Biochemist: The target is bacterial bS20, a protein of the small ribosomal subunit.

Its sequence is: MATHKSALKRHRQNLKRRERNRQVKGGIRKGAKRVRMAVEAGDIELAQEWLAITIKRLDKAAEKGVIHKNNAARRKSRLTRLVNQAAAAQAQ

The starting minibinder, of 92 residues, is: GAEEVDAEATLPPLRPPVQRVPVPITLDDGRVLEVRPVMRDDDGSLPALGRLYTRDEDGRRRHRRPVYIEIEPDPSLPPRTVRLRARAEDAD

Structure prediction before any mutation:
Amino acid sequence: MATHKSALKRHRQNLKRRERNRQVKGGIRKGAKRVRMAVEAGDIELAQEWLAITIKRLDKAAEKGVIHKNNAARRKSRLTRLVNQAAAAQAQ
Amino acid sequence: GAEEVDAEATLPPLRPPVQRVPVPITLDDGRVLEVRPVMRDDDGSLPALGRLYTRDEDGRRRHRRPVYIEIEPDPSLPPRTVRLRARAEDAD
Repeated sequence: MATHKSALKRHRQNLKRRERNRQVKGGIRKGAKRVRMAVEAGDIELAQEWLAITIKRLDKAAEKGVIHKNNAARRKSRLTRLVNQAAAAQAQ
Repeated sequence: GAEEVDAEATLPPLRPPVQRVPVPITLDDGRVLEVRPVMRDDDGSLPALGRLYTRDEDGRRRHRRPVYIEIEPDPSLPPRTVRLRARAEDAD
């Protein structure tokens, strides 16, 4: 019976972890979309603000093991390049 | 998001590409919701980006945060008057 209680506790903890991971990944996806929206609107300052938010979310997600650190690094690099390229184009 | 703000505003026509001056809306609590209309999303929604801030006595923007805004047309309102729901994702 002690094993049964332990199994139930682990199951409840797994469910909470799955939901938290889903919310974290959702926040990353939304942040990345908003970066792209700001770039498309030509508002580079706003794009940089959403980029900073999304980078924080990616770093936290990697720290918590929600995504691999290499995945986070690739996503940060890709989004940063997008914003920097748009900023360079607007400055010309 | 951590904070949601509701407002009503008359916006200019949302035609792409939009190179428009952002529209400031003074909220009941004295903060300013600055709306930058963007293109219609593929799912038929009318997203906008913007900023939420306070103005100090010198007219400077303080506590500026980027926001995601959903535009909700309401046929009971005058033409081009819409309801806005803004979400600030980095309010700690």

Where do they meet?

Structural biologist: On a mostly helical target surface, where M37, A38, L46, W50 and I53 lie among acidic residues such as D43, E45 and E49 and basic ones such as R34 and R57. The binder faces it with strands and loops. Every structure and outcome here is a computed prediction, not a measurement.

Biochemist: Each trial is compared with the reference, the best design so far. Would P37A strengthen the binder's grip?

Structural biologist: Yes, predicted binding improves, and this becomes the reference. Binder P37, in strand 4, has no lasting target contact, and alanine only grazes target A41. Elsewhere, binder V18 settles against target E40 and A41, and binder M39 against target M37, while binder R36 and R51 lose some contacts. Removing a proline may let the strand sit differently.

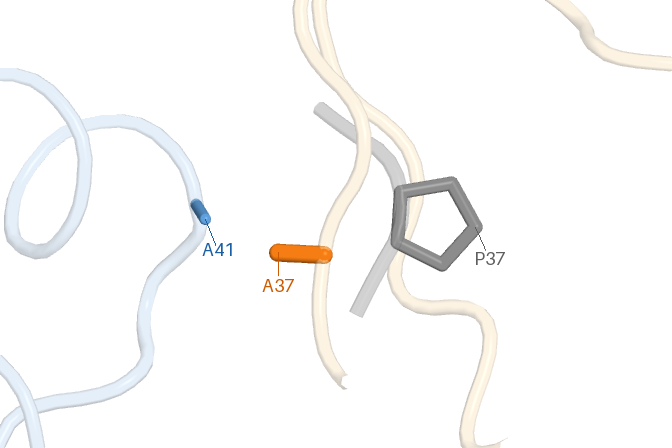
P37A beside target A41, with the old side chain gray, the new one orange and the target blue. Only one of the repeated predictions is pictured each time, with dashes for its possible hydrogen bonds; the text follows the consensus of the predictions, so the two can differ.

Biochemist: Would you keep V18N/P66E or drop it?

Structural biologist: Drop it; predicted binding suffers badly. In the reference, V18 in binder strand 2 touches target E40 and A41, and P66 in strand 7 rests on target E49, W50 and I53. The variant cannot be placed reliably. A glutamate near target E49 may be repelled, but neither mutation is tested alone.

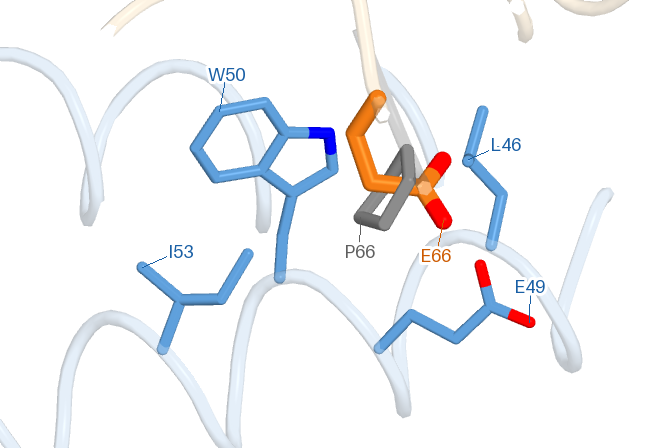
P66E with target L46, E49, W50 and I53.

Biochemist: Should V18E/A91G be avoided?

Structural biologist: Not necessarily; it is predicted to be neutral, so the reference stays. Glutamate loses valine's contacts with target E40 and A41, while binder loop position 91, previously unengaged, gains a backbone hydrogen bond to target K56. That and added packing elsewhere may offset the loss.

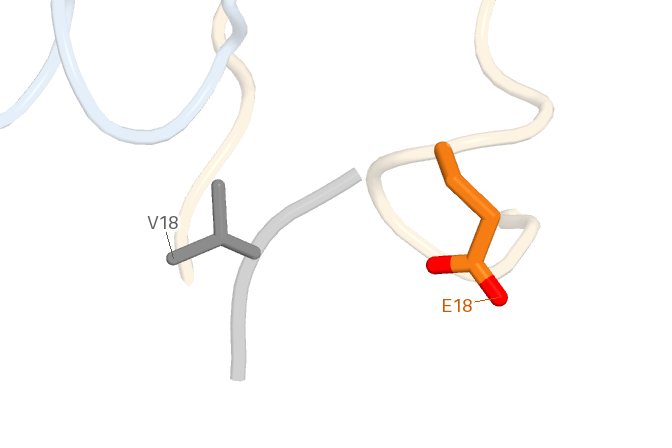
V18E, with the old binder laid onto the new pose and no target residue close enough to draw.

Biochemist: Is P22R/P79A/R80S harmful or helpful to the complex?

Structural biologist: Helpful in the prediction, and all three carry forward. These loop positions make no steady target contact before or after. Elsewhere, binder R51 gains packing with target L46, binder E89 with target W50, and binder R64 forms a salt bridge with target E49. The effect looks indirect, and no single mutation can take credit.

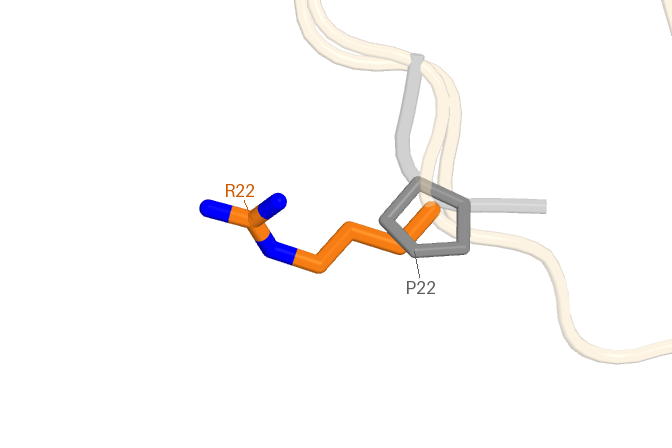
P22R, with no target residue close enough to draw.

Biochemist: Would M39R/E72A tighten the grip?

Structural biologist: No, modelled binding stays roughly level, and neither is adopted. In strand 4, arginine lies against target M37 as methionine does, plausibly through its long carbon stem. Binder position 72 stays unengaged, and binder D41 loses its salt bridge with target K33.

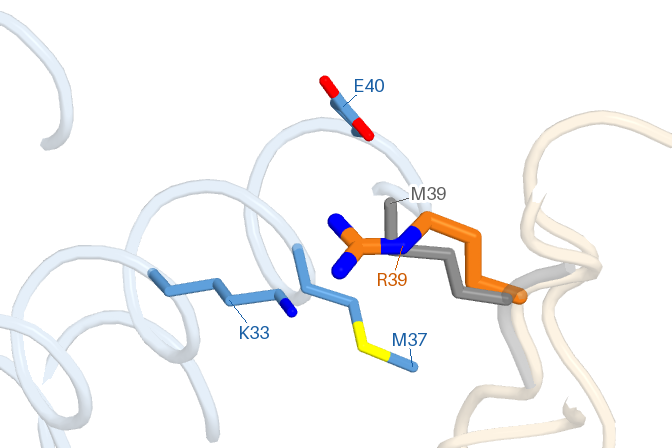
M39R with target K33, M37 and E40.

Biochemist: Do you keep R36Y/A48H or discard it?

Structural biologist: Discard it; computed binding is far worse. Tyrosine cannot supply the salt bridge from binder R36, in strand 4, to target D43. Histidine adds bulk in strand 5, where alanine just brushes target M37. Either could be responsible, and no dependable pose emerges.

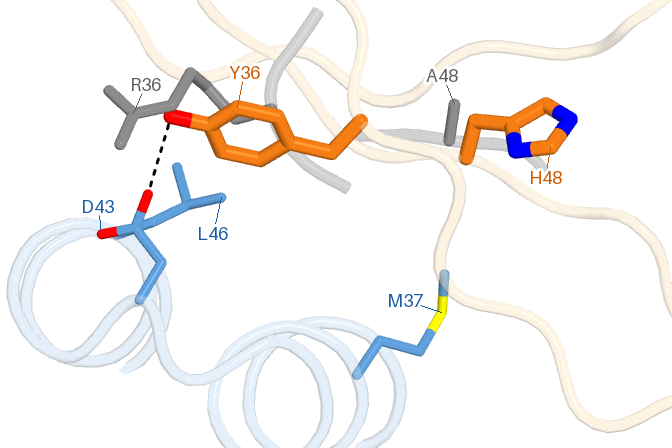
R36Y/A48H with target M37, D43 and L46.

Biochemist: Should L49G/V67Y be avoided?

Structural biologist: Yes, predicted binding drops sharply, leaving the binder's placement uncertain. Binder L49, in strand 5, nestles among target R34, M37, A38, L46 and W50, whereas binder V67 hardly reaches W50. Glycine probably empties a central hydrophobic contact, though the bulky tyrosine may contribute.

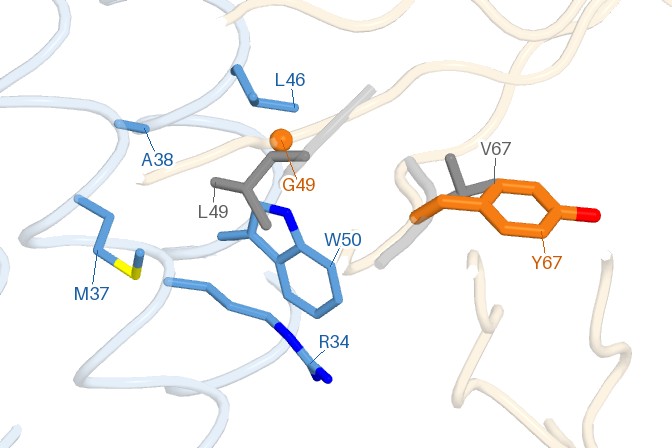
L49G/V67Y with target R34, M37, A38, L46 and W50.

Biochemist: Does V67L help or harm?

Structural biologist: Neither; it is roughly neutral in the model and is not retained. Leucine, like valine, only skims target W50 from strand 7. Salt bridges from binder R64 to target E49 and binder E89 to target R34 disappear without evident cost.

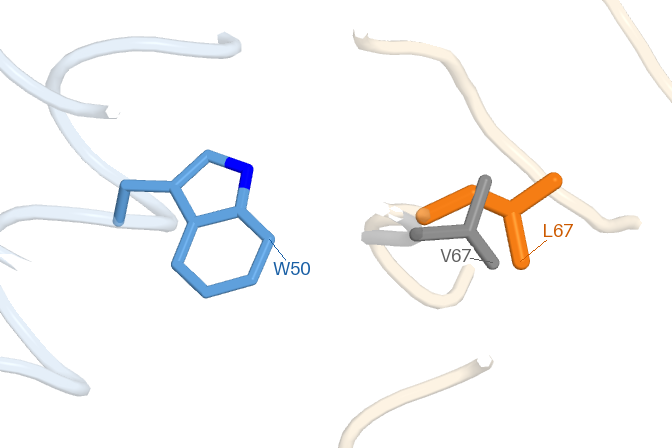
V67L beside target W50.

Biochemist: Would M39R/R51L strengthen binding?

Structural biologist: Yes, it is predicted to, and it becomes the reference. Binder position 39 still contacts target M37. In strand 5, leucine gives up arginine's salt bridges to target D43, E45 and E49 but stays against L46. Binder R36 and R61 now pair with target E45, while binder D41 releases target K33. A nonpolar neighbor may suit target L46 better. The neutral M39R/E72A trial points toward R51L, without isolating it.

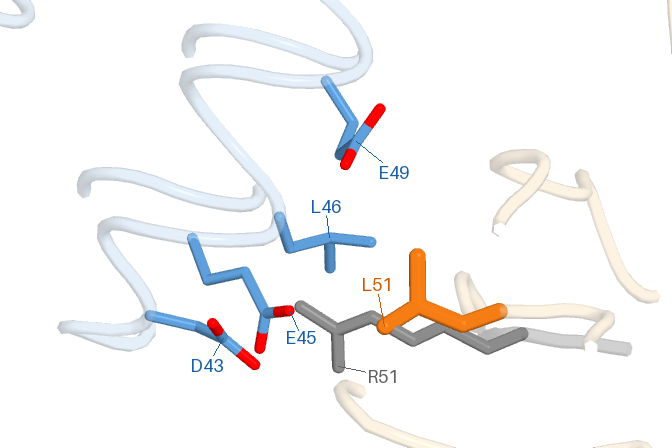
R51L with target D43, E45, L46 and E49.

Biochemist: Would you keep Y68F?

Structural biologist: Either way; expected binding doesn't shift, so tyrosine stays. Both rings reach from strand 7 to lie against target R34, suggesting that the hydroxyl adds little.

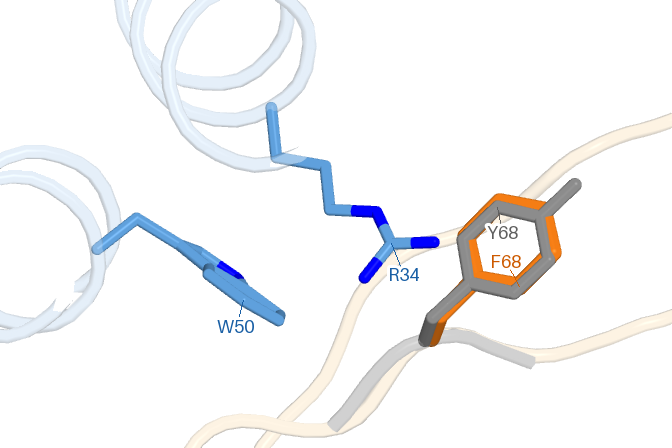
Y68F with target R34 and W50.

Biochemist: Is R62L one to avoid?

Structural biologist: Not necessarily; the prediction is neutral and the reference stands. Neither side chain engages the target steadily from strand 6, which may be why losing the charge matters little.

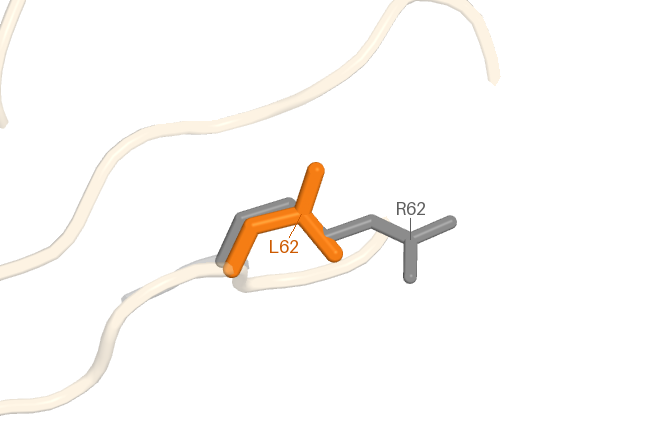
R62L, with no target residue near enough to show.

Biochemist: Is P16G harmful or helpful?

Structural biologist: Neither, as modelled, so proline remains. Glycine generally makes a loop more flexible, but this position has no persistent target contact with either residue.

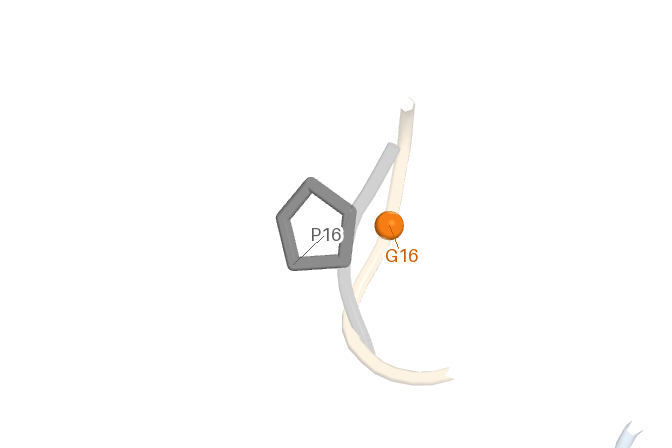
P16G, with no target residue within drawing range.

Biochemist: Would R36V/A91V give a firmer hold?

Structural biologist: No, the predicted hold is much weaker. Binder position 36 trades salt bridges with target D43 and E45 for packing against L46, and binder position 91 shifts from target K56 to I53. Binder V18 also leaves target E40 and A41, where binder V38 moves in. Lost charge pairing is a plausible cause, consistent with R36Y/A48H, but both trials include a second mutation.

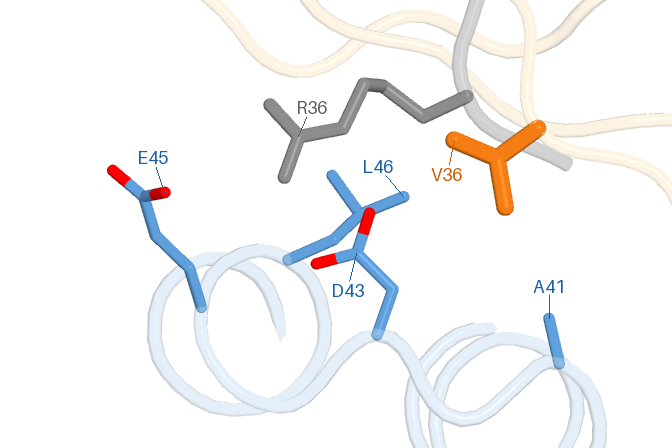
R36V with target A41, D43, E45 and L46.

Biochemist: Keep R20Q or drop it?

Structural biologist: Either would do; computed binding is about the same, and arginine stays. From strand 2, arginine hydrogen-bonds to the backbone of target G42, whereas glutamine only grazes target A41, G42 and D43. That bond appears dispensable.

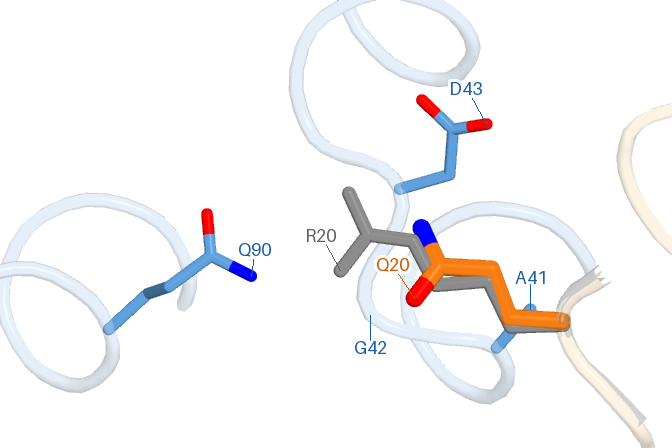
R20Q with target A41, G42, D43 and Q90.

Biochemist: Should R39M/D92P be avoided?

Structural biologist: Yes, predicted binding drops. The restored methionine still meets target M37, and binder D41 regains its bridge to target K33. At the binder's end, proline swaps aspartate's faint contact with target K60 for one with K56. Removing an acidic side chain near lysines might hurt, but the contacts don't clearly explain the result.

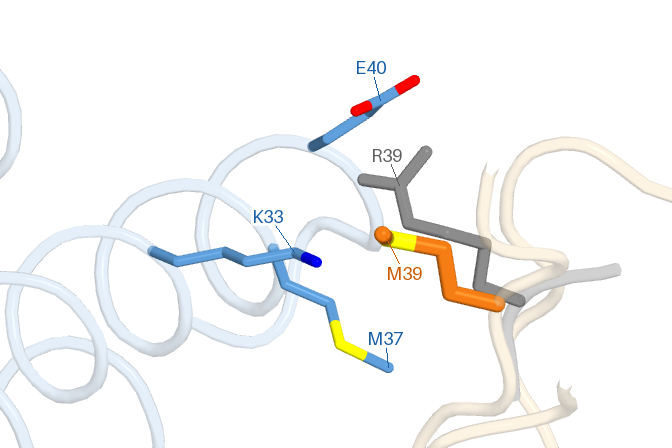
R39M with target K33, M37 and E40.

Biochemist: Does P66V harm or help the complex?

Structural biologist: It harms predicted binding. Valine keeps proline's contacts with target E49 and W50 but loses I53, which binder A91 picks up. Proline's compact ring may fit this surface better, or hold the strand in a useful shape.

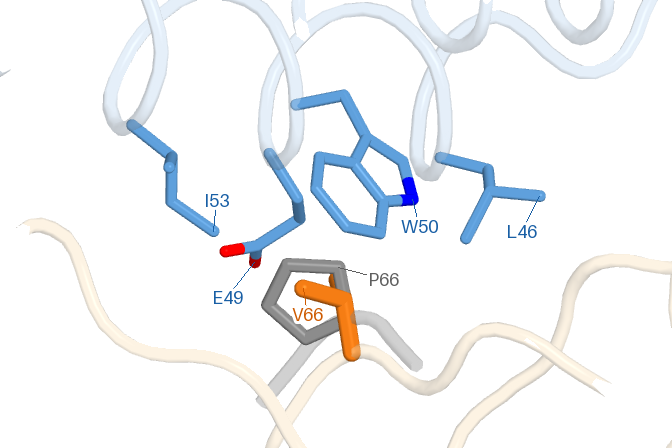
P66V with target L46, E49, W50 and I53.

Biochemist: Would R20K/P66S strengthen the grip?

Structural biologist: No, it weakens the modelled grip. Lysine replaces the hydrogen bond to target G42 with packing against A41 and D43. Serine hydrogen-bonds to target E49 and touches W50, but misses I53. Given P66V and the neutral R20Q, losing proline seems the likelier cause.

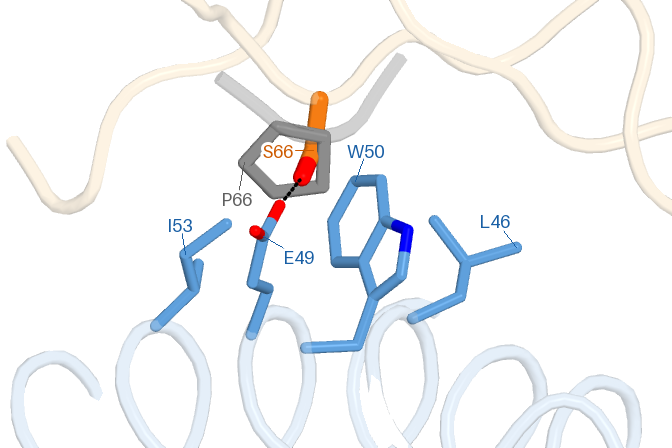
P66S with target L46, E49, W50 and I53.

Biochemist: Would you keep or drop L51F?

Structural biologist: Either way; predicted binding holds steady, so leucine stays. Phenylalanine keeps the contact with target L46 and also reaches E45 and E49. Extra nonpolar surface against acidic residues may offer little.

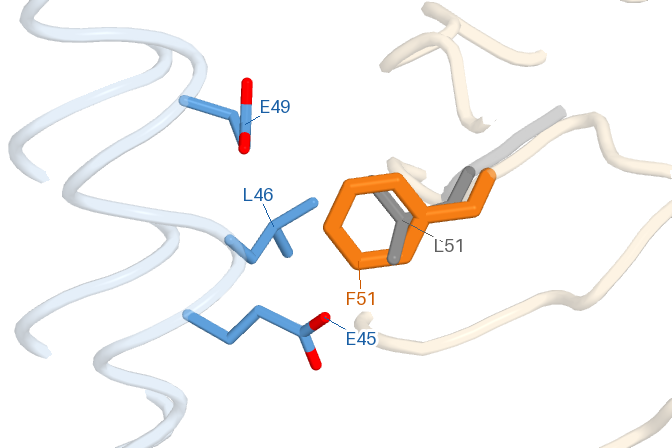
L51F with target E45, L46 and E49.

Biochemist: Should A48M/L49F be avoided?

Structural biologist: Yes, expected binding falls steeply. Methionine loses alanine's light touch on target M37. Phenylalanine retains target R34 and M37 but loses leucine's contacts with A38, L46 and W50. The ring may not fit where leucine does, although methionine could share the blame.

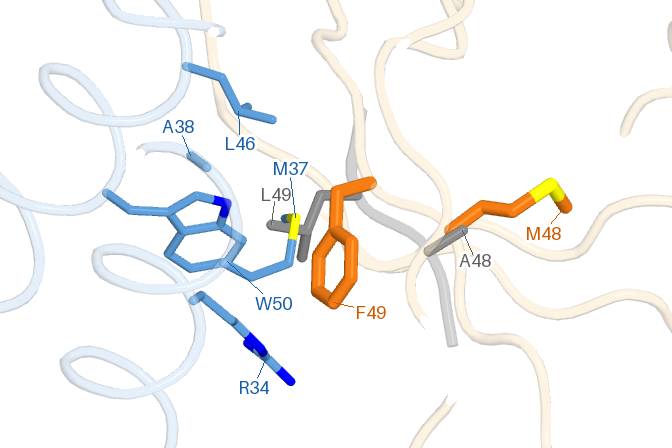
A48M/L49F with target R34, M37, A38, L46 and W50.

Biochemist: Which design is best overall?

Structural biologist: The one carrying P22R/P37A/M39R/R51L/P79A/R80S. It is predicted to bind far better than the start, with a confidently modelled interface.

Its sequence is: GAEEVDAEATLPPLRPPVQRVRVPITLDDGRVLEVRAVRRDDDGSLPALGLLYTRDEDGRRRHRRPVYIEIEPDPSLPASTVRLRARAEDAD

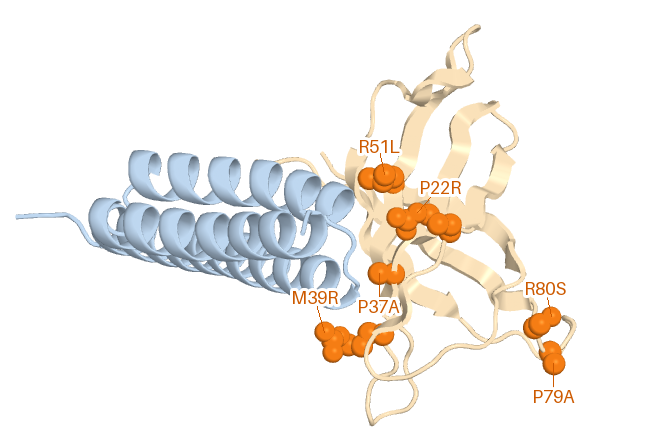
The final complex, with the target pale blue, the binder pale orange and side chains that differ from the start as orange spheres.

Biochemist: What does this target want from a binder?

Structural biologist: The predictions favor a closely fitted nonpolar center: leucine at binder position 49 among target R34, M37, A38, L46 and W50, proline at 66 against target E49, W50 and I53, and leucine or phenylalanine at 51 over target L46. They also prefer alanine to proline at binder position 37.

Around that center, the favored design matches charges. Binder R36, R61 and R64 face the acidic patch of target D43, E45 and E49, and binder E89 pairs with target R34 and R57. Binder positions 16, 20, 62, 67 and 68 each tolerate the single mutation tried.

The predictions argue against replacing binder P66. They also disfavor shrinking or enlarging binder L49, adding bulk at 48 and removing the charge at 36, though those warnings rest on paired mutations.